# Mutating a minibinder against the chloroplast ATP synthase epsilon chain

The binder covers a largely hydrophobic stretch of β-strands on the chloroplastic ATP synthase epsilon chain. Leucine, methionine and phenylalanine side chains form the middle of this surface, with loops and polar residues around the rim. The binder, 68 residues long, meets it with two helices and an N-terminal tail.

Target sequence: MTLNLRVMAPNRIVWNSEVEEIVLSTNSGQIGVLPNHAPLLTALDIGIIKIRLNGEWSTMALMGGFAMIDNNGMTILVNEAEKATEINPQEARENYKMAQKDLAKAEGGKQKIEANLAFKRAKARLEAIDVISFPVSN

Starting binder sequence: SEALTPAEFRQELIDMAVKALERGKVGSQRDFLAQVRNFLKKSGFTEAEIEGALDAIVRRYEDWKRRR

Predicted complex (target, then binder):
């Protein structure tokens, strides 16, 4: 049993297929979506999405968006998205460490806000490349 | 040809935002519209396009409320 998933940015389709399951992980919590899920509409913070298709999980980092579930389908409008397979792991680890250091050094105001945003983005990209999928039975 | 143009993308967001307001699950309307504004800004829309979208959202929601 499947549901339709579309993840779109301006001028770009990021994902468009039937899928078995979707898991959104955001700062406000985790949202799990199976076929025939009740209607839902929510803003998304910076986080990751996990998608199960053909028994396998794929992961993307989403840099904010809006998600709507209706008619056995999910539409996600995003500013930016990166599939885990598109992220350079060395770069993601280095960016995360730099963003963490910059946040620790940020001295209030605009600098702190920008550093925190950069940290959230770097953390989402790093989490996306972490290949810890949904645990199966141990 | 299958991707949404920027205008179609903005319209899709307007439609979704109106539905969210109608369902009453957004908490503060002001905070929700601020989230929409920030999202459109990050998506590369101009201030005029953003204001037009916000006006359309508010106008459609107020019309819906008056007819309810």

All structures and outcomes here come from computation, not measurement. Each variant makes one mutation in the running best, initially the starting binder, and only mutations predicted to improve on it are carried forward.

## Phenylalanine 9 to tyrosine

Phe9, in the binder's first helix, rests against the target's Ala9, Pro10 and Leu77. The predicted outcome for tyrosine, compared with the starting binder, is a large loss. The ring keeps those neighbours and adds a hydrogen bond to the backbone of target Val78, while binder Val36 and Lys42 lose contacts. Burying the hydroxyl probably costs more than the bond repays.

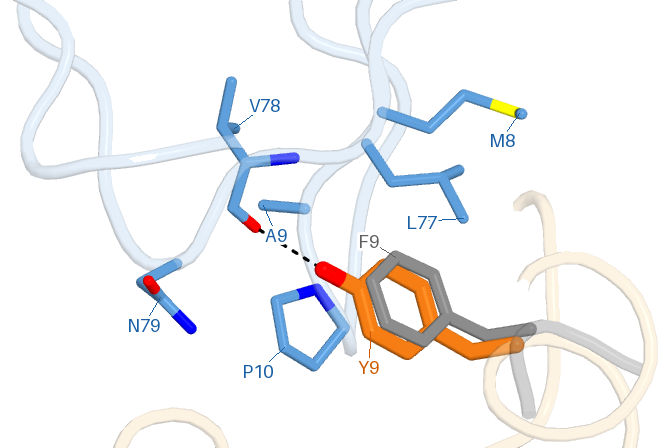
Phenylalanine 9 (gray) to tyrosine (orange), with target Ala9, Pro10, Leu77 and Val78 in blue. Throughout, dashed lines are the polar contacts of just the one model drawn; only those that persist from model to model count as bonds in the text.

## Lysine 42 to glutamine

Lys42, in the binder's second helix, lies against target Asn79. With glutamine, the interface is expected to become stronger, and this variant becomes the running best. Gln42 hydrogen-bonds to that asparagine, while the backbone of binder Phe39 stops doing so. An amide, able both to donate and to accept, may be the better partner for another amide.

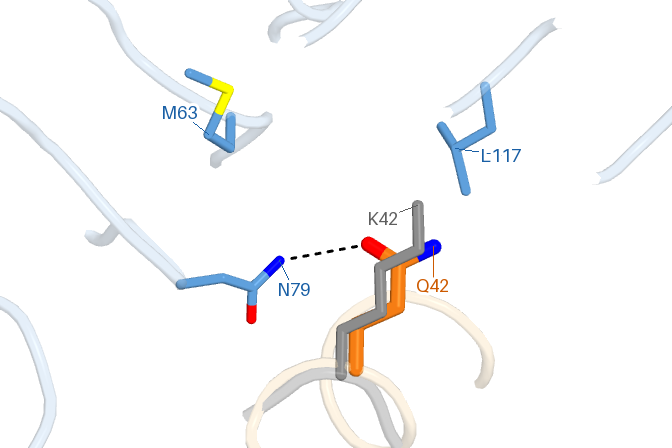
Lysine 42 to glutamine, beside target Met63, Asn79 and Leu117.

## Phenylalanine 39 to tyrosine

Phe39, in the binder's second helix, sits among the target's Gly65, Phe66, Leu77, Val78 and Asn79. Tyrosine is predicted to weaken binding greatly. It hydrogen-bonds to the target's Gly65 backbone but leaves Leu77 and Val78, and the binder's tail shifts its contacts. Satisfying the hydroxyl seems to pull the ring out of its seat.

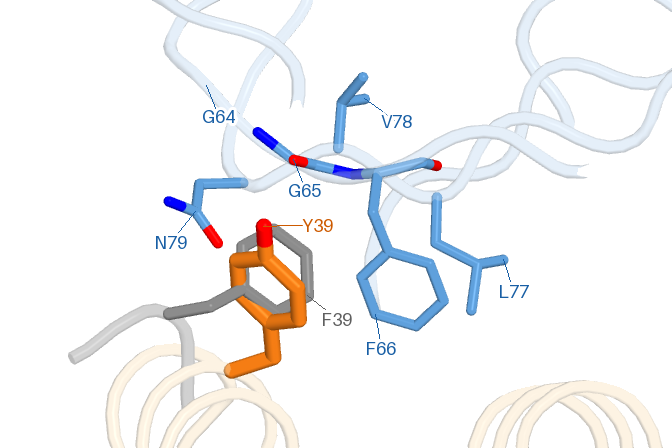
Phenylalanine 39 to tyrosine, among target Gly65, Phe66, Leu77, Val78 and Asn79.

## Phenylalanine 39 to methionine

Here the same ring, spanning target Phe66 and Leu77, gives way to a flexible nonpolar chain. The model marks this as probably a much worse binder. Met39 keeps the ring's partners except target Asn79, so hydrophobicity alone appears insufficient. The flat, rigid shape likely matters too.

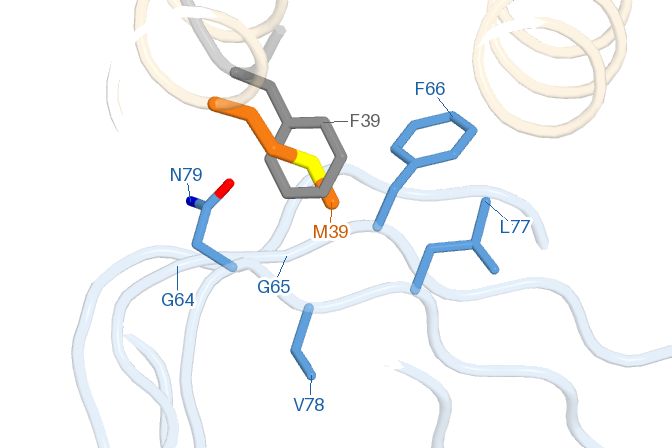
Phenylalanine 39 to methionine, among target Gly65, Phe66, Leu77 and Val78.

## Lysine 19 to arginine

Binder Lys19, in the first helix, only grazes target Met68. Against the running best, the computed result for arginine is a loss. Arg19 makes fuller contact with that methionine and binder Phe32 reaches target Leu41, while binder Met16 leaves target Ala67. These changes do not clearly explain the result.

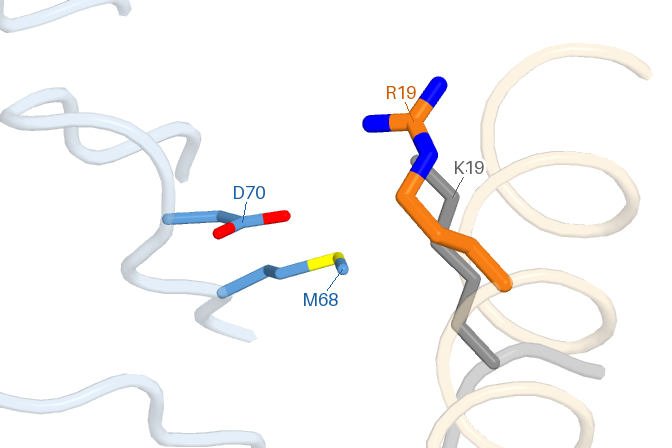
Lysine 19 to arginine, near target Met68 and Asp70.

## Alanine 3 to proline

Ala3, in the binder's tail, touches the target's Asn11 and Arg12. With proline, the modelled interface is neither stronger nor weaker. Pro3 keeps those contacts and adds target Ile13, which suggests that extra packing here is worth little.

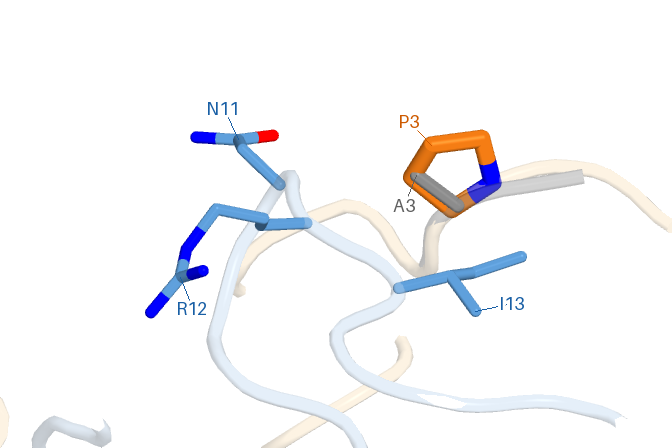
Alanine 3 to proline, alongside target Asn11, Arg12 and Ile13.

## Glutamine 42 to histidine

Binder Gln42 hydrogen-bonds to target Asn79. The calculation predicts that histidine weakens binding. His42 hardly reaches the asparagine, and the bond is gone. The less flexible ring probably cannot place a polar atom where glutamine does, and new packing by binder Lys19 and Arg23 does not compensate.

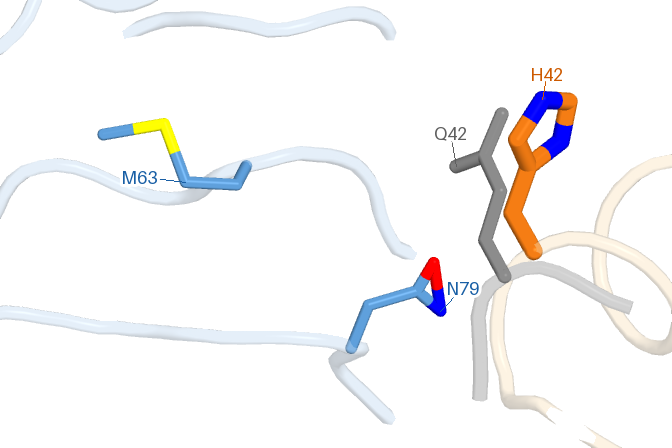
Glutamine 42 to histidine, beside target Met63 and Asn79.

## Proline 6 to threonine

Pro6, near the start of the binder's first helix, leans on target Asn11. The threonine variant is predicted to be a better binder and becomes the running best. Thr6 only brushes the target's Pro10 and Asn11, but the tail rearranges. Binder Ala3 lets go, Leu4 meets target Arg12, and binder Glu2 forms a backbone-to-backbone hydrogen bond with target Ile13. Removing proline may free the tail to settle along that strand.

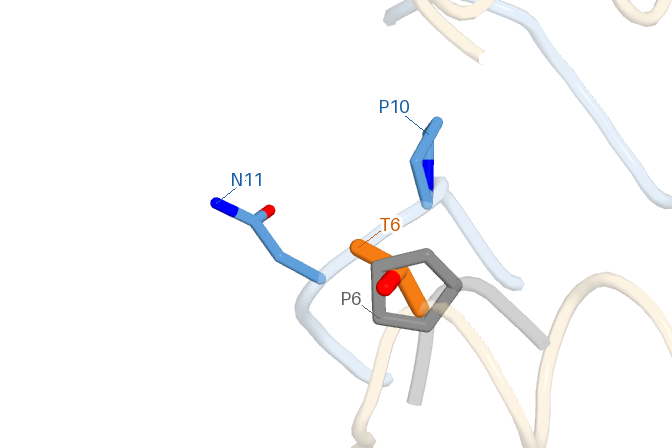
Proline 6 to threonine, next to target Pro10 and Asn11.

## Methionine 16 to phenylalanine

Binder Met16 reaches from the first helix into the target's Leu41, Phe66, Met68, Thr75 and Leu77. Set against the running best, phenylalanine is a wash in predicted binding. The ring trades target Thr75 for Ala67, and the hydrogen bond to target Asn79 passes from binder Gln42 to the backbone of binder Phe39. This broad patch seems to accept either large nonpolar side chain.

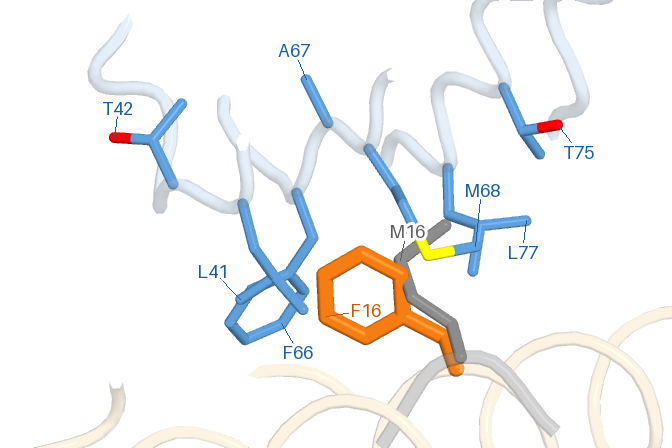
Methionine 16 to phenylalanine, among target Leu41, Phe66, Ala67, Met68 and Leu77.

## Phenylalanine 9 to lysine

In the running best, binder Phe9 contacts the target's Met8, Ala9, Pro10 and Leu77. With lysine, the interface is expected to become far weaker. The complex cannot be modelled with confidence, so there are no new contacts to interpret. A charge in place of the ring is presumably ill suited to such nonpolar surroundings.

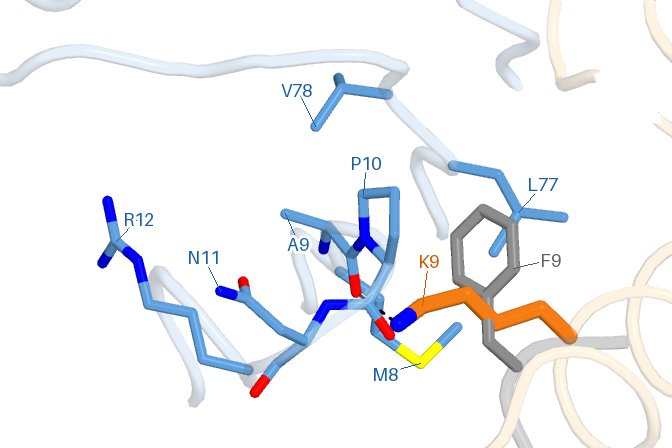
Phenylalanine 9 to lysine, with target Met8, Ala9, Pro10 and Leu77.

## Phenylalanine 9 to tyrosine, with Thr6 and Gln42 in place

Tyrosine is now tested in a binder whose Phe9 touches target Met8 as well as Ala9, Pro10 and Leu77. It is predicted to weaken binding sharply. Tyr9 retains the packing and again bonds to the backbone of target Val78. The same result in both backgrounds points to the hydroxyl itself as the likely problem.

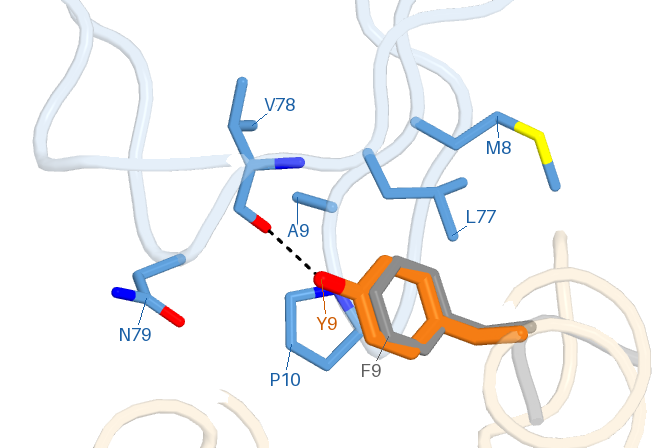
Phenylalanine 9 to tyrosine, with target Met8, Pro10, Leu77 and Val78.

## Phenylalanine 39 to arginine

Binder Phe39 still bridges the target's Gly65 and Phe66 to its Leu77, Val78 and Asn79. Arginine is modelled as probably a far worse binder. It hydrogen-bonds to the backbones of target Leu44 and Gly65 but abandons Leu77, Val78 and Asn79. As with tyrosine, polar bonds seem a poor exchange for a well-seated phenyl ring.

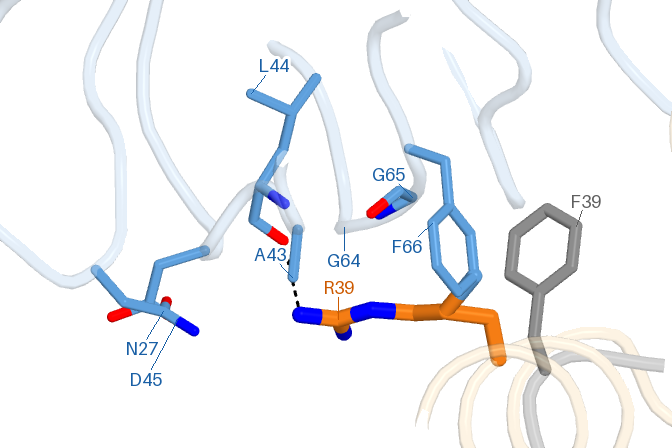
Phenylalanine 39 to arginine, near target Leu44, Gly65 and Phe66.

## Threonine 6 to tryptophan

Binder Thr6 makes only glancing contact with target Pro10 and Asn11. The predicted outcome for tryptophan is a draw with the running best. Trp6 does lie against both residues, which supports the idea that the earlier gain comes from losing proline and owes little to side-chain packing.

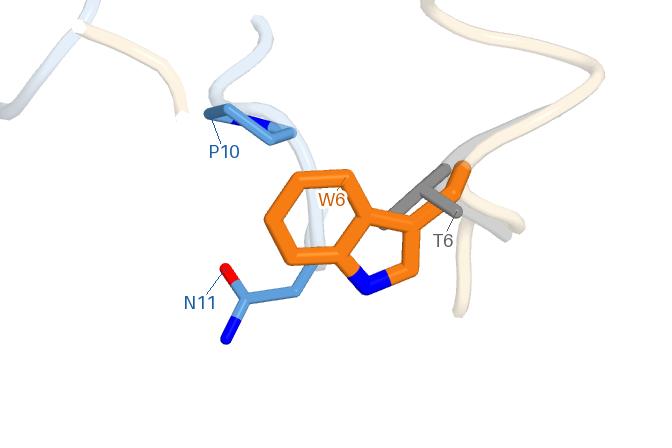
Threonine 6 to tryptophan, next to target Pro10 and Asn11.

## Glutamate 2 to glutamine

In the binder's tail, Glu2 touches target Ile13, pairs with its backbone and hydrogen-bonds to target Asn16. With glutamine, the computed interface is about as strong as before. Gln2 keeps only the packing, so those hydrogen bonds probably contribute little, perhaps because water competes for them.

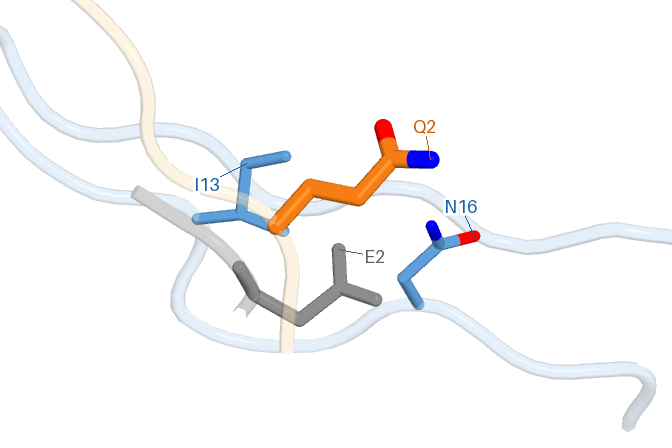
Glutamate 2 to glutamine, beside target Ile13 and Asn16.

## Alanine 20 to tryptophan

Ala20, in the binder's first helix, touches target Leu41. Tryptophan is predicted to leave binding essentially unchanged. It spreads onto the target's Thr42, Ala43 and Phe66 as well. There appears to be room for bulk, though the contacts do not explain why filling it earns nothing.

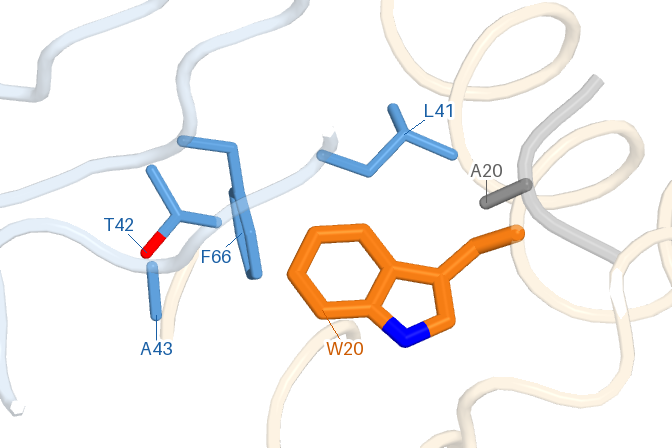
Alanine 20 to tryptophan, with target Leu41, Thr42, Ala43 and Phe66.

## Glutamate 2 to arginine

This mutation reverses the charge of binder Glu2, the partner of target Ile13 and Asn16. By prediction, it is probably a neutral change. Arg2 loses the hydrogen bonds and scarcely meets the isoleucine. Position 2 therefore seems dispensable, and its backbone pairing is unlikely to explain the Thr6 gain alone.

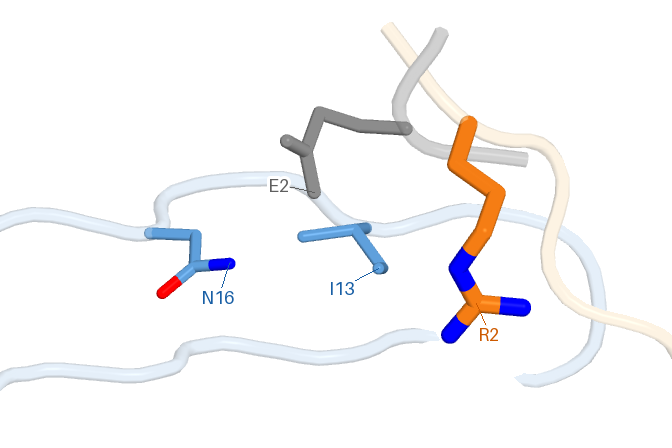
Glutamate 2 to arginine, beside target Ile13 and Asn16.

## Arginine 23 to asparagine

Arg23, late in the binder's first helix, forms a salt bridge with target Asp70. Relative to the running best, the computed outcome for asparagine is a wash. Asn23 has no lasting contact with the target, but binder Lys19 takes over the salt bridge, which may mask the loss.

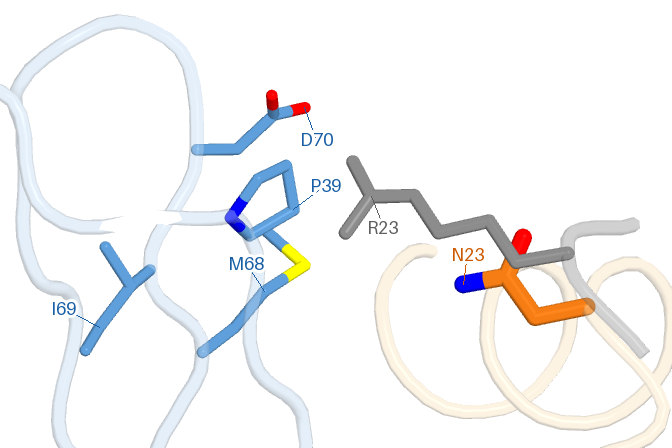
Arginine 23 to asparagine, near target Pro39, Met68 and Asp70.

## Alanine 20 to methionine

The methyl group of binder Ala20, resting on target Leu41, now becomes a long, flexible chain. The interface is expected to be neither stronger nor weaker. Met20 adds target Thr42 and Phe66, while binder Lys19 loses target Met68. As with tryptophan, extra size seems tolerated but unrewarded.

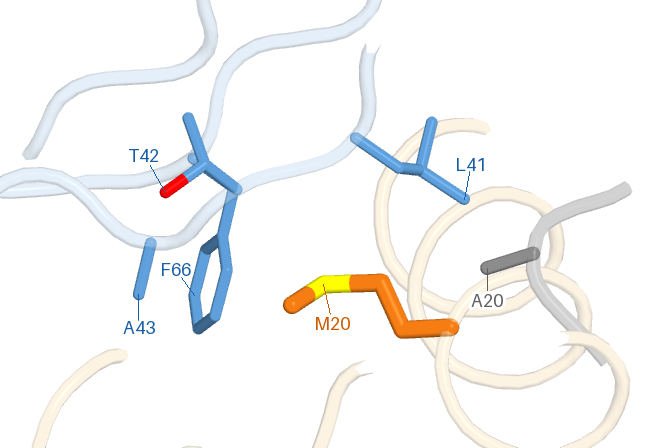
Alanine 20 to methionine, with target Leu41, Thr42 and Phe66.

## Lysine 25 to leucine

Lys25, in the loop between the binder's helices, makes no persistent contact with the target. Leucine is predicted to strengthen binding, and the mutation is kept. Leu25 settles onto the target's Pro39, Leu40 and Leu41. Nearby, binder Phe32 and Gln35 gain contact with target Phe66 as binder Met16 loses it. The likely benefit is that a previously idle position now covers a nonpolar edge of the site.

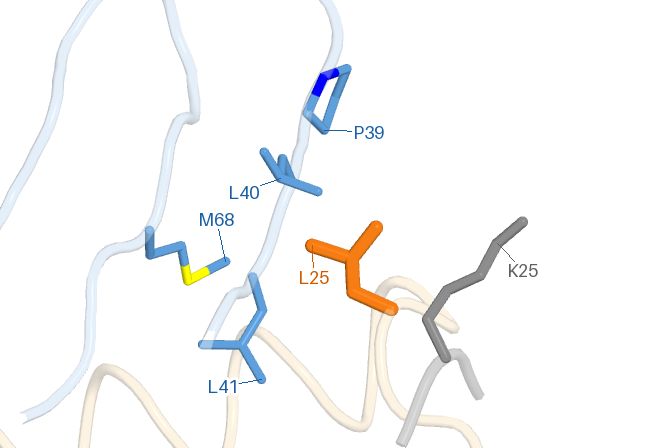
Lysine 25 to leucine, with target Pro39, Leu40, Leu41 and Met68.

## The design with Thr6, Leu25 and Gln42

The best design overall combines lysine 42 to glutamine, proline 6 to threonine and lysine 25 to leucine. It is predicted to bind far better than the starting binder, and its interface is modelled with confidence.

Final binder sequence: SEALTTAEFRQELIDMAVKALERGLVGSQRDFLAQVRNFLKQSGFTEAEIEGALDAIVRRYEDWKRRR

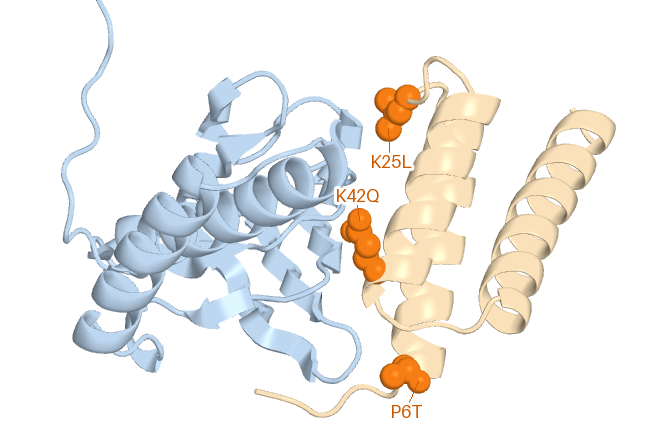
The final complex, with the target pale blue, the binder pale orange and the side chains of binder Thr6, Leu25 and Gln42 as orange spheres.

## What this target wants from a binder

Above all, the predictions favor phenylalanine at binder positions 9 and 39. Both rings touch target Leu77, the first beside the target's Met8, Ala9 and Pro10, the second beside its Gly65 and Phe66. Every replacement tried brings a large predicted loss, even those that add hydrogen bonds. Binder position 16, over target Leu41 and Met68, takes methionine or phenylalanine about equally well.

Around that core, the predictions favor a nonpolar leucine at binder position 25 to cover target Pro39 through Leu41, and glutamine at binder position 42 to pair with target Asn79. At binder position 6, threonine or tryptophan is preferred to proline. Binder positions 2, 3, 20 and 23 tolerate the mutations tried, although the freedom at 23 may depend on binder Lys19 reaching target Asp70.

In the binder, the predictions argue against arginine at 19, histidine at 42 and, most strongly, adding a hydroxyl to either anchoring phenylalanine, replacing either with a positive charge, or exchanging the ring at 39 for a flexible chain.